User: A glycine in a helix leaves an open patch, free of any side chain, on my target, the ParE toxin of a type II parDE toxin-antitoxin system from unclassified Candidatus Kentron. How does this nanobody meet that site?

Target: MKESRVRLSEKTDESLYEIHDYLTLSGSNVDLASAFVAGLGNYMEKALSFFPGRFPLYKGNIRRAVYPKNTNYLICFEINEDSAEVFVLDVVNARRYTRYKDLM

Starting nanobody: EVQLVESGGGVVQPGRSLRLSCAASGFYFALASMHWVRQAPGKGLEWIGNINFDGTTNYNPSLKSLVTISRDDSTNTLYLQMNSLRAEDTAIYYCARGMSLSDPSPDFSYFESWGKGTLVTVSS

Predicted complex (target, then binder):
Amino acid sequence: MKESRVRLSEKTDESLYEIHDYLTLSGSNVDLASAFVAGLGNYMEKALSFFPGRFPLYKGNIRRAVYPKNTNYLICFEINEDSAEVFVLDVVNARRYTRYKDLM
Amino acid sequence: EVQLVESGGGVVQPGRSLRLSCAASGFYFALASMHWVRQAPGKGLEWIGNINFDGTTNYNPSLKSLVTISRDDSTNTLYLQMNSLRAEDTAIYYCARGMSLSDPSPDFSYFESWGKGTLVTVSS
Repeated sequence: MKESRVRLSEKTDESLYEIHDYLTLSGSNVDLASAFVAGLGNYMEKALSFFPGRFPLYKGNIRRAVYPKNTNYLICFEINEDSAEVFVLDVVNARRYTRYKDLM
Repeated sequence: EVQLVESGGGVVQPGRSLRLSCAASGFYFALASMHWVRQAPGKGLEWIGNINFDGTTNYNPSLKSLVTISRDDSTNTLYLQMNSLRAEDTAIYYCARGMSLSDPSPDFSYFESWGKGTLVTVSS
């Protein structure tokens, strides 16, 4: 199996800033918020670069991975087999959103 | 909107050192691979190196002993430190956002965004 490059969409960039802001304002300091988002980044790189097809399909070609260190966070992505790429479409906190499809 | 703004260029004497900065906005900088590229007058693009989201760096082997790339994720700033500058280092220096969290080597067609560049002239 090949390792895939992990790319982040513009929506994911926006969502990561929102997560960072939420954590900073809800009682974490900036450094703890940054460390949490770095942990998400490390997980996306390691978990999605190798055999990303093991994660279940959610809708169409979109797959979901649950972040194991905080299972409220879902990583939504698609696989491009031809270019060996994983394109992360969004990262969402399930408790802050009622339906993922309404955000896409 | 993604913006990359280089600064710190200018005229310097050979043998001197120079640090360039790249101010980034419009994307989550801490999870981006960031690159430095230069273009000497009349020449093609030359990749200098990158720094991945985890701080891992890769350098063009011909420049490795002369340059250091660093990042400050708290200020969304990418840096290029250049030492022992030579006349052949005269170029426009660009920062660029890479396609992936970690890029193993350059493919200029895969850079997501480019800055406008800053001119460095090495002249006695």

Reply: The structures and binding effects are all predictions, not measurements, and may be mistaken. That glycine is target Gly41, covered by binder Leu31 from CDR1, Phe53 from CDR2 and Leu101 from CDR3. CDR1 also lies against the helical stretch around target Tyr17, while CDR3 follows the target strand from Arg5 to Leu8. Binder Arg97, Asp103 and Glu112 form salt bridges with target Asp13, Arg5 and Arg7, respectively. This design is the running best until a variant beats it.

User: What does F27W do?

Reply: Binder Phe27, in CDR1, has a backbone hydrogen bond to target Tyr17. Tryptophan brings a large predicted loss, and the variant has no reliable placement on the target. A backbone bond needs no particular side chain, so the bigger ring may instead disturb the loop's shape.

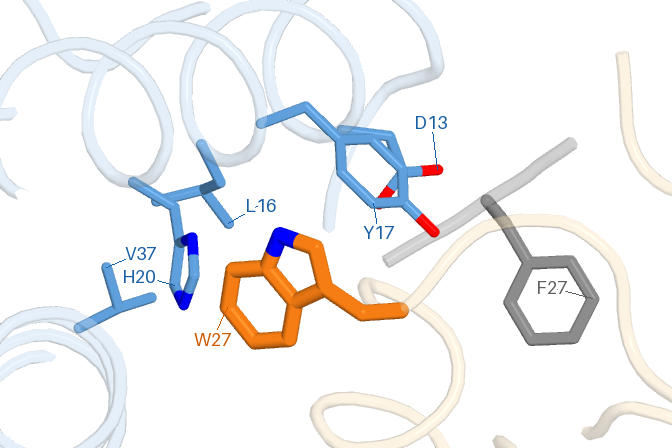
F27W overlaid on the earlier pose, with the old side chain gray, the new one orange, and target residues including Tyr17 and His20 blue. Here and below, any dashes link polar atoms that lie close in one sampled model; the text follows the consensus of the predictions, so the two can differ.

User: And Y28R/S100Y?

Reply: Binder Tyr28 in CDR1 rests against target Leu16, Tyr17 and Val37, while Ser100 in CDR3 only grazes target Arg5, Val6 and Arg7. Computed binding goes down sharply. No dependable pose emerges, and this pair alone cannot show which mutation is responsible.

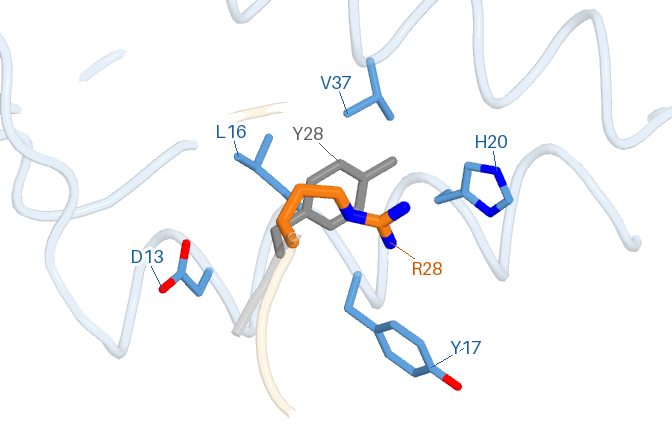
Y28R beside target Leu16, Tyr17 and Val37.

User: What about F53D in CDR2?

Reply: Binder Phe53 lies over target Gly41, Asn42 and Glu45. The modelled interface deteriorates badly, leaving the pose uncertain. Aspartate removes a flat ring suited to the opening over the glycine, and probably puts a negative charge near target Glu45.

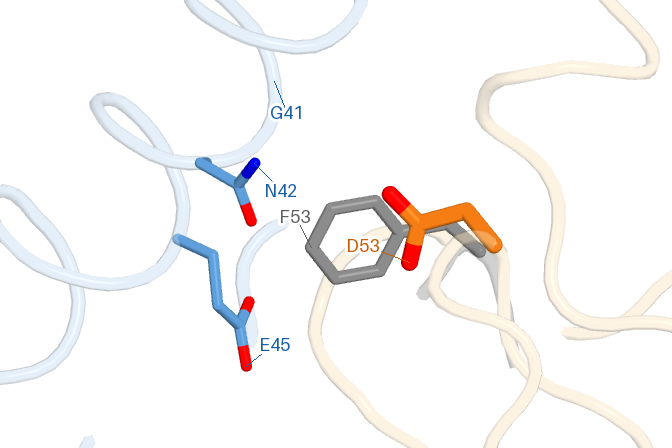
F53D overlaid on the earlier pose, with target Gly41, Asn42 and Glu45.

User: How does F27L fare?

Reply: This again replaces the binder phenylalanine whose backbone bonds to target Tyr17. It is expected to hurt, though less than tryptophan, and its contacts cannot be assigned with confidence. Hydrophobic character alone seems insufficient, so the loop may depend on phenylalanine's shape.

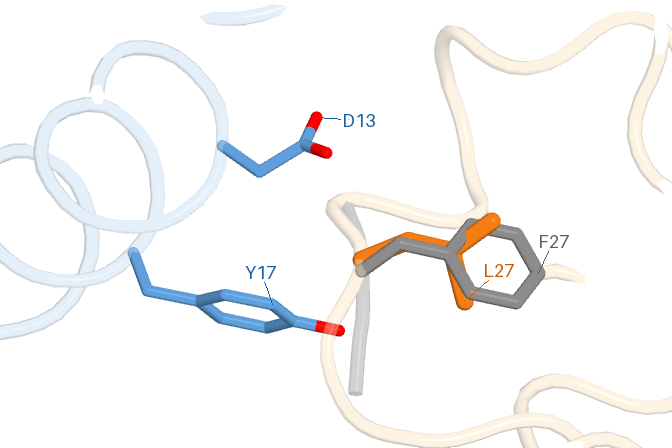
F27L near target Asp13 and Tyr17.

User: What happens with F29D?

Reply: Binder Phe29, in CDR1, only brushes target Tyr17. The predicted loss is large, with no settled pose. So faint a contact does not explain that. This position often packs into a nanobody's own core, where a charge could unsettle CDR1.

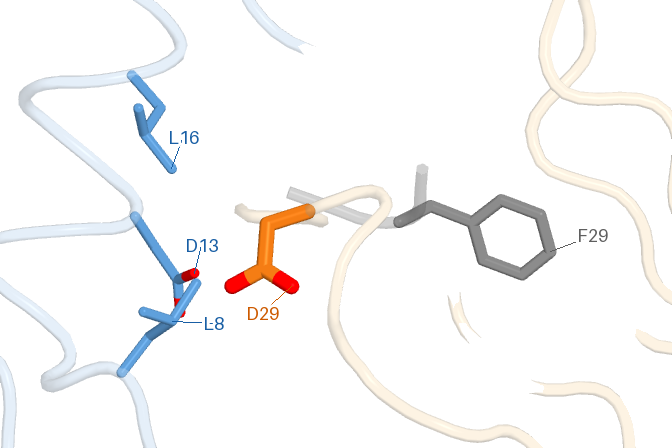
F29D superimposed on the earlier pose, near target Leu8, Asp13 and Leu16.

User: And D103E?

Reply: Binder Asp103, in CDR3, pairs with target Arg5. Computed binding goes down, and the glutamate holds no lasting contact with the target. Since the charge is unchanged, the extra methylene probably spoils the geometry of the salt bridge.

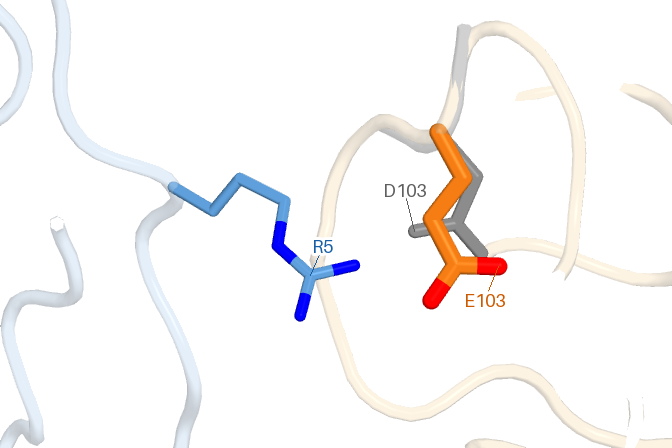
D103E with target Arg5.

User: What comes of Y28N/L101K?

Reply: Binder Tyr28 covers target Leu16, Tyr17 and Val37. Binder Leu101 makes a backbone-to-backbone hydrogen bond with target Val6 and nestles against Val6, Leu8 and Gly41. The pair is expected to hurt greatly, and no trustworthy pose remains. Both mutations put polar groups on largely nonpolar surfaces, so either could be to blame.

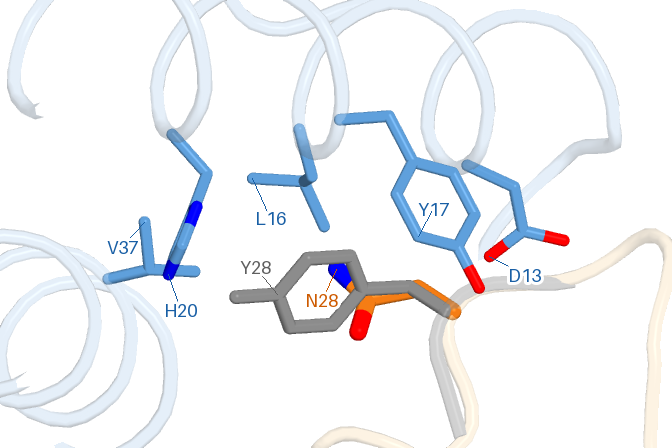
Y28N overlaid on the earlier pose, with target Leu16, Tyr17 and Val37.

User: How about F53E?

Reply: The binder ring being replaced spans target Gly41, Asn42 and Glu45. Computed binding falls steeply, and the nanobody's position becomes unclear. Both acids fare poorly despite their different lengths, which fits lost ring packing, repulsion from target Glu45, or both.

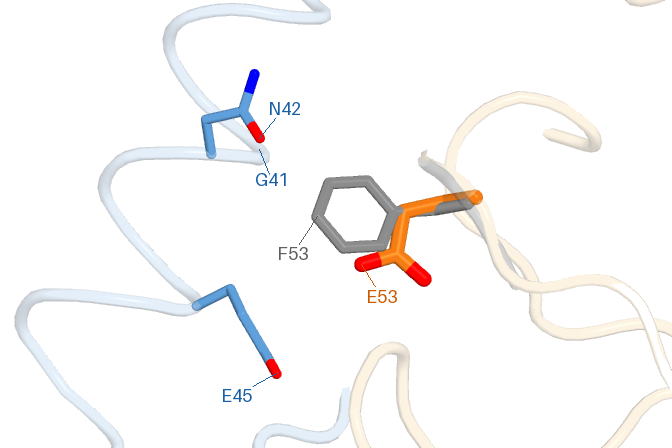
F53E superimposed on the earlier pose, facing target Gly41, Asn42 and Glu45.

User: What does Y28R do alone?

Reply: Binder Tyr28 sits on the patch of target Leu16, Tyr17 and Val37. Arginine gives a large predicted loss and no convincing pose. A flexible, charged chain is probably a poor cover for this patch. This mutation could by itself account for the Y28R/S100Y result.

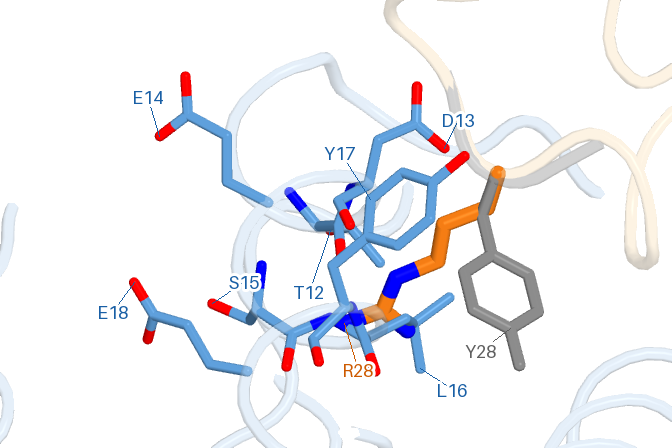
Y28R overlaid on the earlier pose, along target Thr12 to Glu18.

User: And Y28F?

Reply: This removes just the hydroxyl from the binder ring lying on target Leu16, Tyr17 and Val37. The modelled interface deteriorates severely, with no reliable pose. A ring alone is apparently not enough, although the starting contacts do not reveal why the hydroxyl matters.

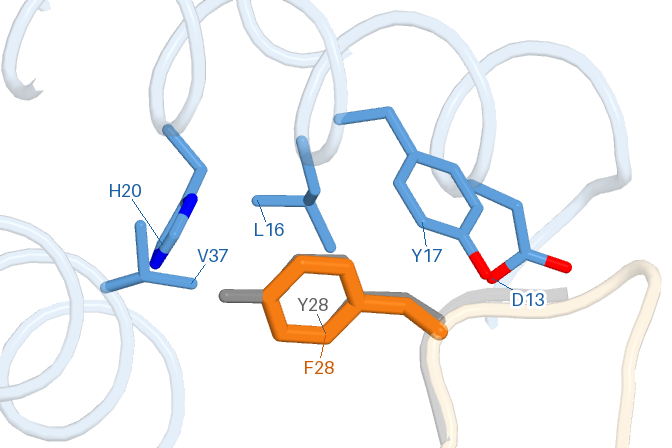
Y28F among target Asp13, Leu16, Tyr17, His20 and Val37.

User: What about F27V/S102A?

Reply: Binder Phe27 has its backbone bond to target Tyr17, and Ser102 in CDR3 just reaches target Glu45. Computed binding drops a long way, and the new contacts are uncertain. Valine may support CDR1 poorly, in line with the other Phe27 replacements, but the alanine's share is unknown.

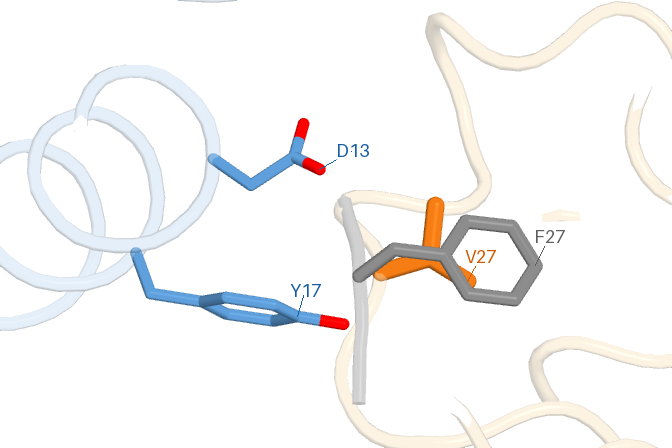
F27V near target Asp13 and Tyr17.

User: What does S100Y do alone?

Reply: Binder Ser100 makes only glancing contact with target Arg5, Val6 and Arg7. Tyrosine brings a large predicted gain, and this variant becomes the running best. The ring packs against those strand residues and target Glu85, and Tyr100 also hydrogen-bonds to that glutamate. Filling this space apparently outweighs losing the salt bridge from binder Asp103 to target Arg5. The earlier pairing with Y28R masks this benefit.

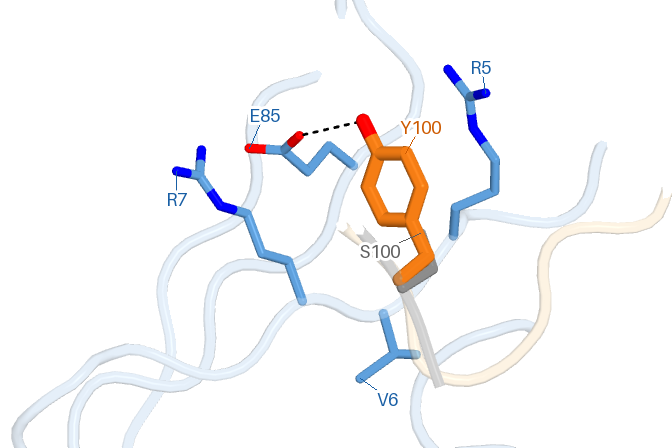
S100Y with target Arg5, Val6, Arg7 and Glu85.

User: What if M99K is added?

Reply: Binder Met99, in CDR3, leans on target Arg7. The modelled interface improves, making M99K/S100Y the running best. Lysine leans on the same arginine, so the contacts do not explain the gain. Attraction to nearby target Glu85 is one possibility.

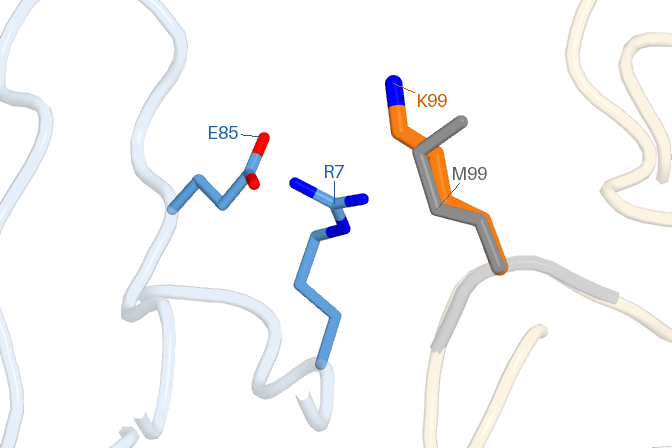
M99K beside target Arg7 and Glu85.

User: And L31K/D103G on that background?

Reply: Binder Leu31 touches target Leu8 and Gly41, and binder Asp103 again pairs with target Arg5 in the running best. The combination is expected to hurt badly, and it yields no clear pose. Lysine may bury a charge, while glycine removes the salt bridge and may loosen CDR3. Their effects cannot be separated.

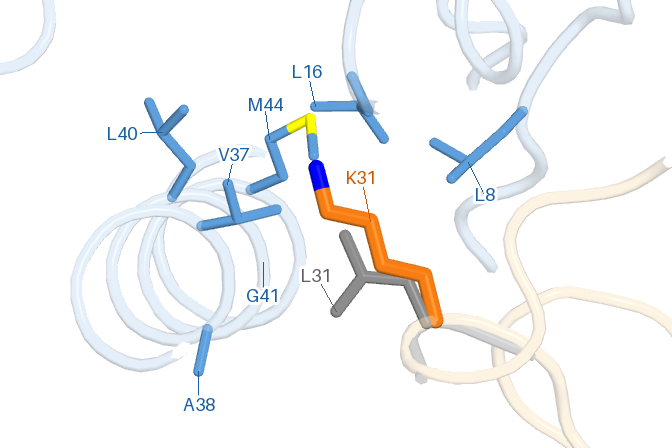
L31K overlaid on the earlier pose, with target residues including Leu8, Val37 and Gly41.

User: How does G98S/S102Y fare?

Reply: In CDR3, binder Gly98 has no persistent target contact, and Ser102 now hydrogen-bonds to target Glu45. Computed binding goes up, so both mutations join the running best. Binder Tyr102 lies against target Glu45, while Ser98 still makes no stable contact.

Other contacts shift too. Binder Leu101 gains packing with target Met44, and binder Tyr110 with target Arg5. Binder Leu31, Lys99 and Tyr100 give up packing with target Leu8, Arg7 and Val6, respectively. CDR3 seems to resettle, and either mutation could drive that.

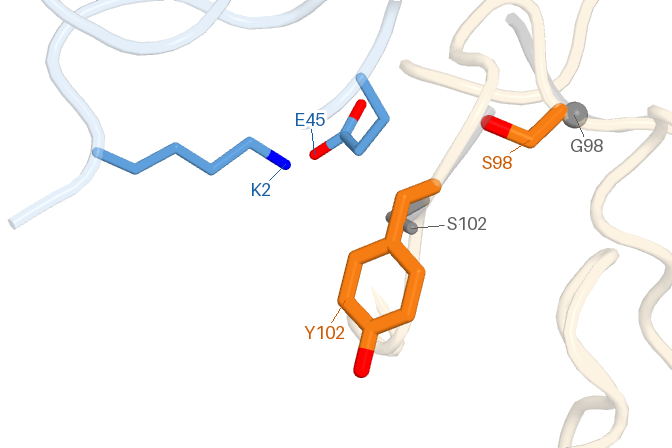
G98S/S102Y with target Lys2 and Glu45.

User: What happens with Y100S/Y102T?

Reply: Binder Tyr100 lies against target Arg5, Arg7 and Glu85, hydrogen-bonding to the glutamate, and binder Tyr102 rests on target Glu45. The modelled interface deteriorates greatly. Ser100 keeps only packing with target Arg5, whereas Thr102 both touches and hydrogen-bonds to target Glu45. Binder Leu101 trades target Met44 for Leu8, and the running best's salt bridge from binder Lys99 to target Glu85 disappears. Given the effect of S100Y alone, losing that ring is the likelier cause, though threonine may contribute.

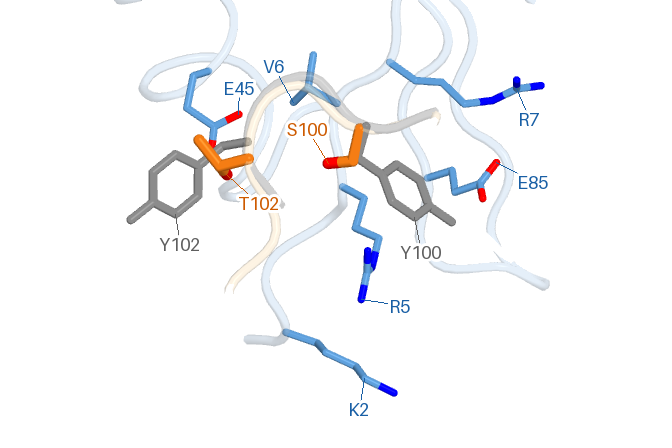
Y100S/Y102T with target residues including Arg5, Arg7, Glu45 and Glu85.

User: And Y28R/K99L?

Reply: Binder Tyr28 now contacts target Asp13, Leu16, Tyr17 and Val37, with a backbone hydrogen bond to Asp13. Binder Lys99 pairs with target Glu85. The predicted loss is large, and no credible pose results. Y28R is already damaging alone in the starting design, and leucine's inability to form the salt bridge may add to the cost.

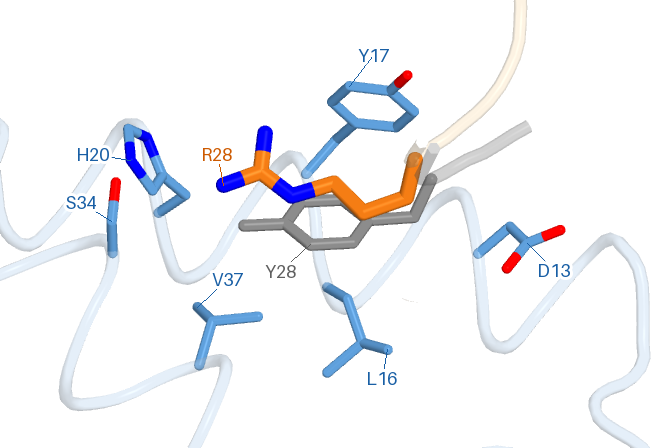
Y28R near target Asp13, Leu16, Tyr17 and Val37.

User: What does Y100W do?

Reply: Binder Tyr100 covers target Arg5, Arg7 and Glu85 and hydrogen-bonds to Glu85. Computed binding is about unchanged, so the running best keeps tyrosine. Tryptophan covers the same residues plus target Val6, and binder Leu101 regains target Leu8. However, target Glu85 loses both the hydrogen bond and its salt bridge with binder Lys99. Broader packing plausibly offsets the lost polar contacts.

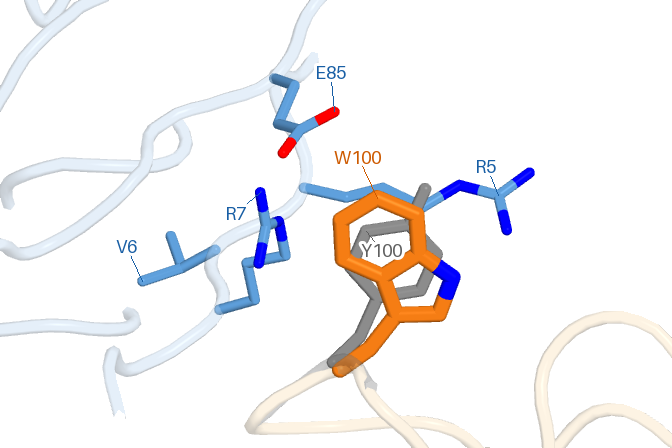
Y100W against target Arg5, Val6, Arg7 and Glu85.

User: Which design is best overall?

Reply: G98S/M99K/S100Y/S102Y, which has a large predicted gain over the start and a confidently modelled interface.

Its sequence: EVQLVESGGGVVQPGRSLRLSCAASGFYFALASMHWVRQAPGKGLEWIGNINFDGTTNYNPSLKSLVTISRDDSTNTLYLQMNSLRAEDTAIYYCARSKYLYDPSPDFSYFESWGKGTLVTVSS

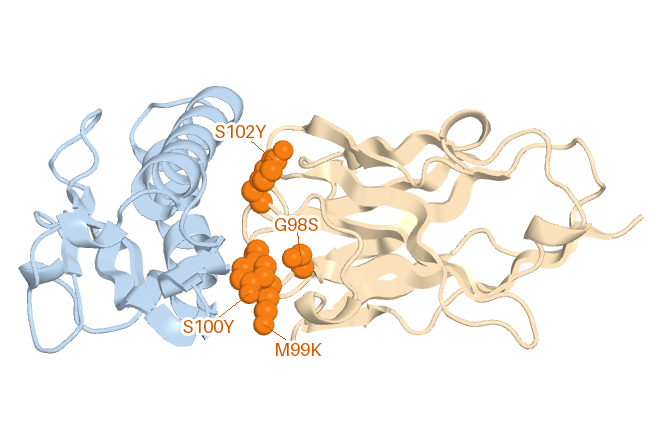
The whole final complex, with the target pale blue, the binder pale orange, and side chains that differ from the start as orange spheres.

User: So what does this target want from a binder?

Reply: The predictions most clearly favor a large aromatic at binder position 100, lying across target Arg5, Arg7 and Glu85. Tyrosine and tryptophan serve about equally. Beside it they favor lysine at 99, which pairs with target Glu85 in the final design. Binder Ser98 and Tyr102 are supported only as a pair, with the ring on target Glu45.

On the helices, the predictions favor keeping binder Tyr28 against target Leu16, Tyr17 and Val37, where even phenylalanine is no substitute, and binder Phe53 over target Gly41. Binder Phe27 and Phe29 are also best kept, perhaps because they shape CDR1.

Nonpolar binder Leu31 and Leu101 appear to suit their surroundings, though the evidence comes only from double mutations. Leu101 also ties CDR3 to target Val6 through the backbone. Binder Arg97 and Tyr110 engage target Asp13 and Arg5, respectively, but no variant tests them.

The changes to avoid, on these predictions, are acids at binder positions 29 and 53, arginine at 28 and probably lysine at 31 or 101. The favored binder keeps its aromatic and nonpolar cover on the helices and adds aromatic packing along the target's strands.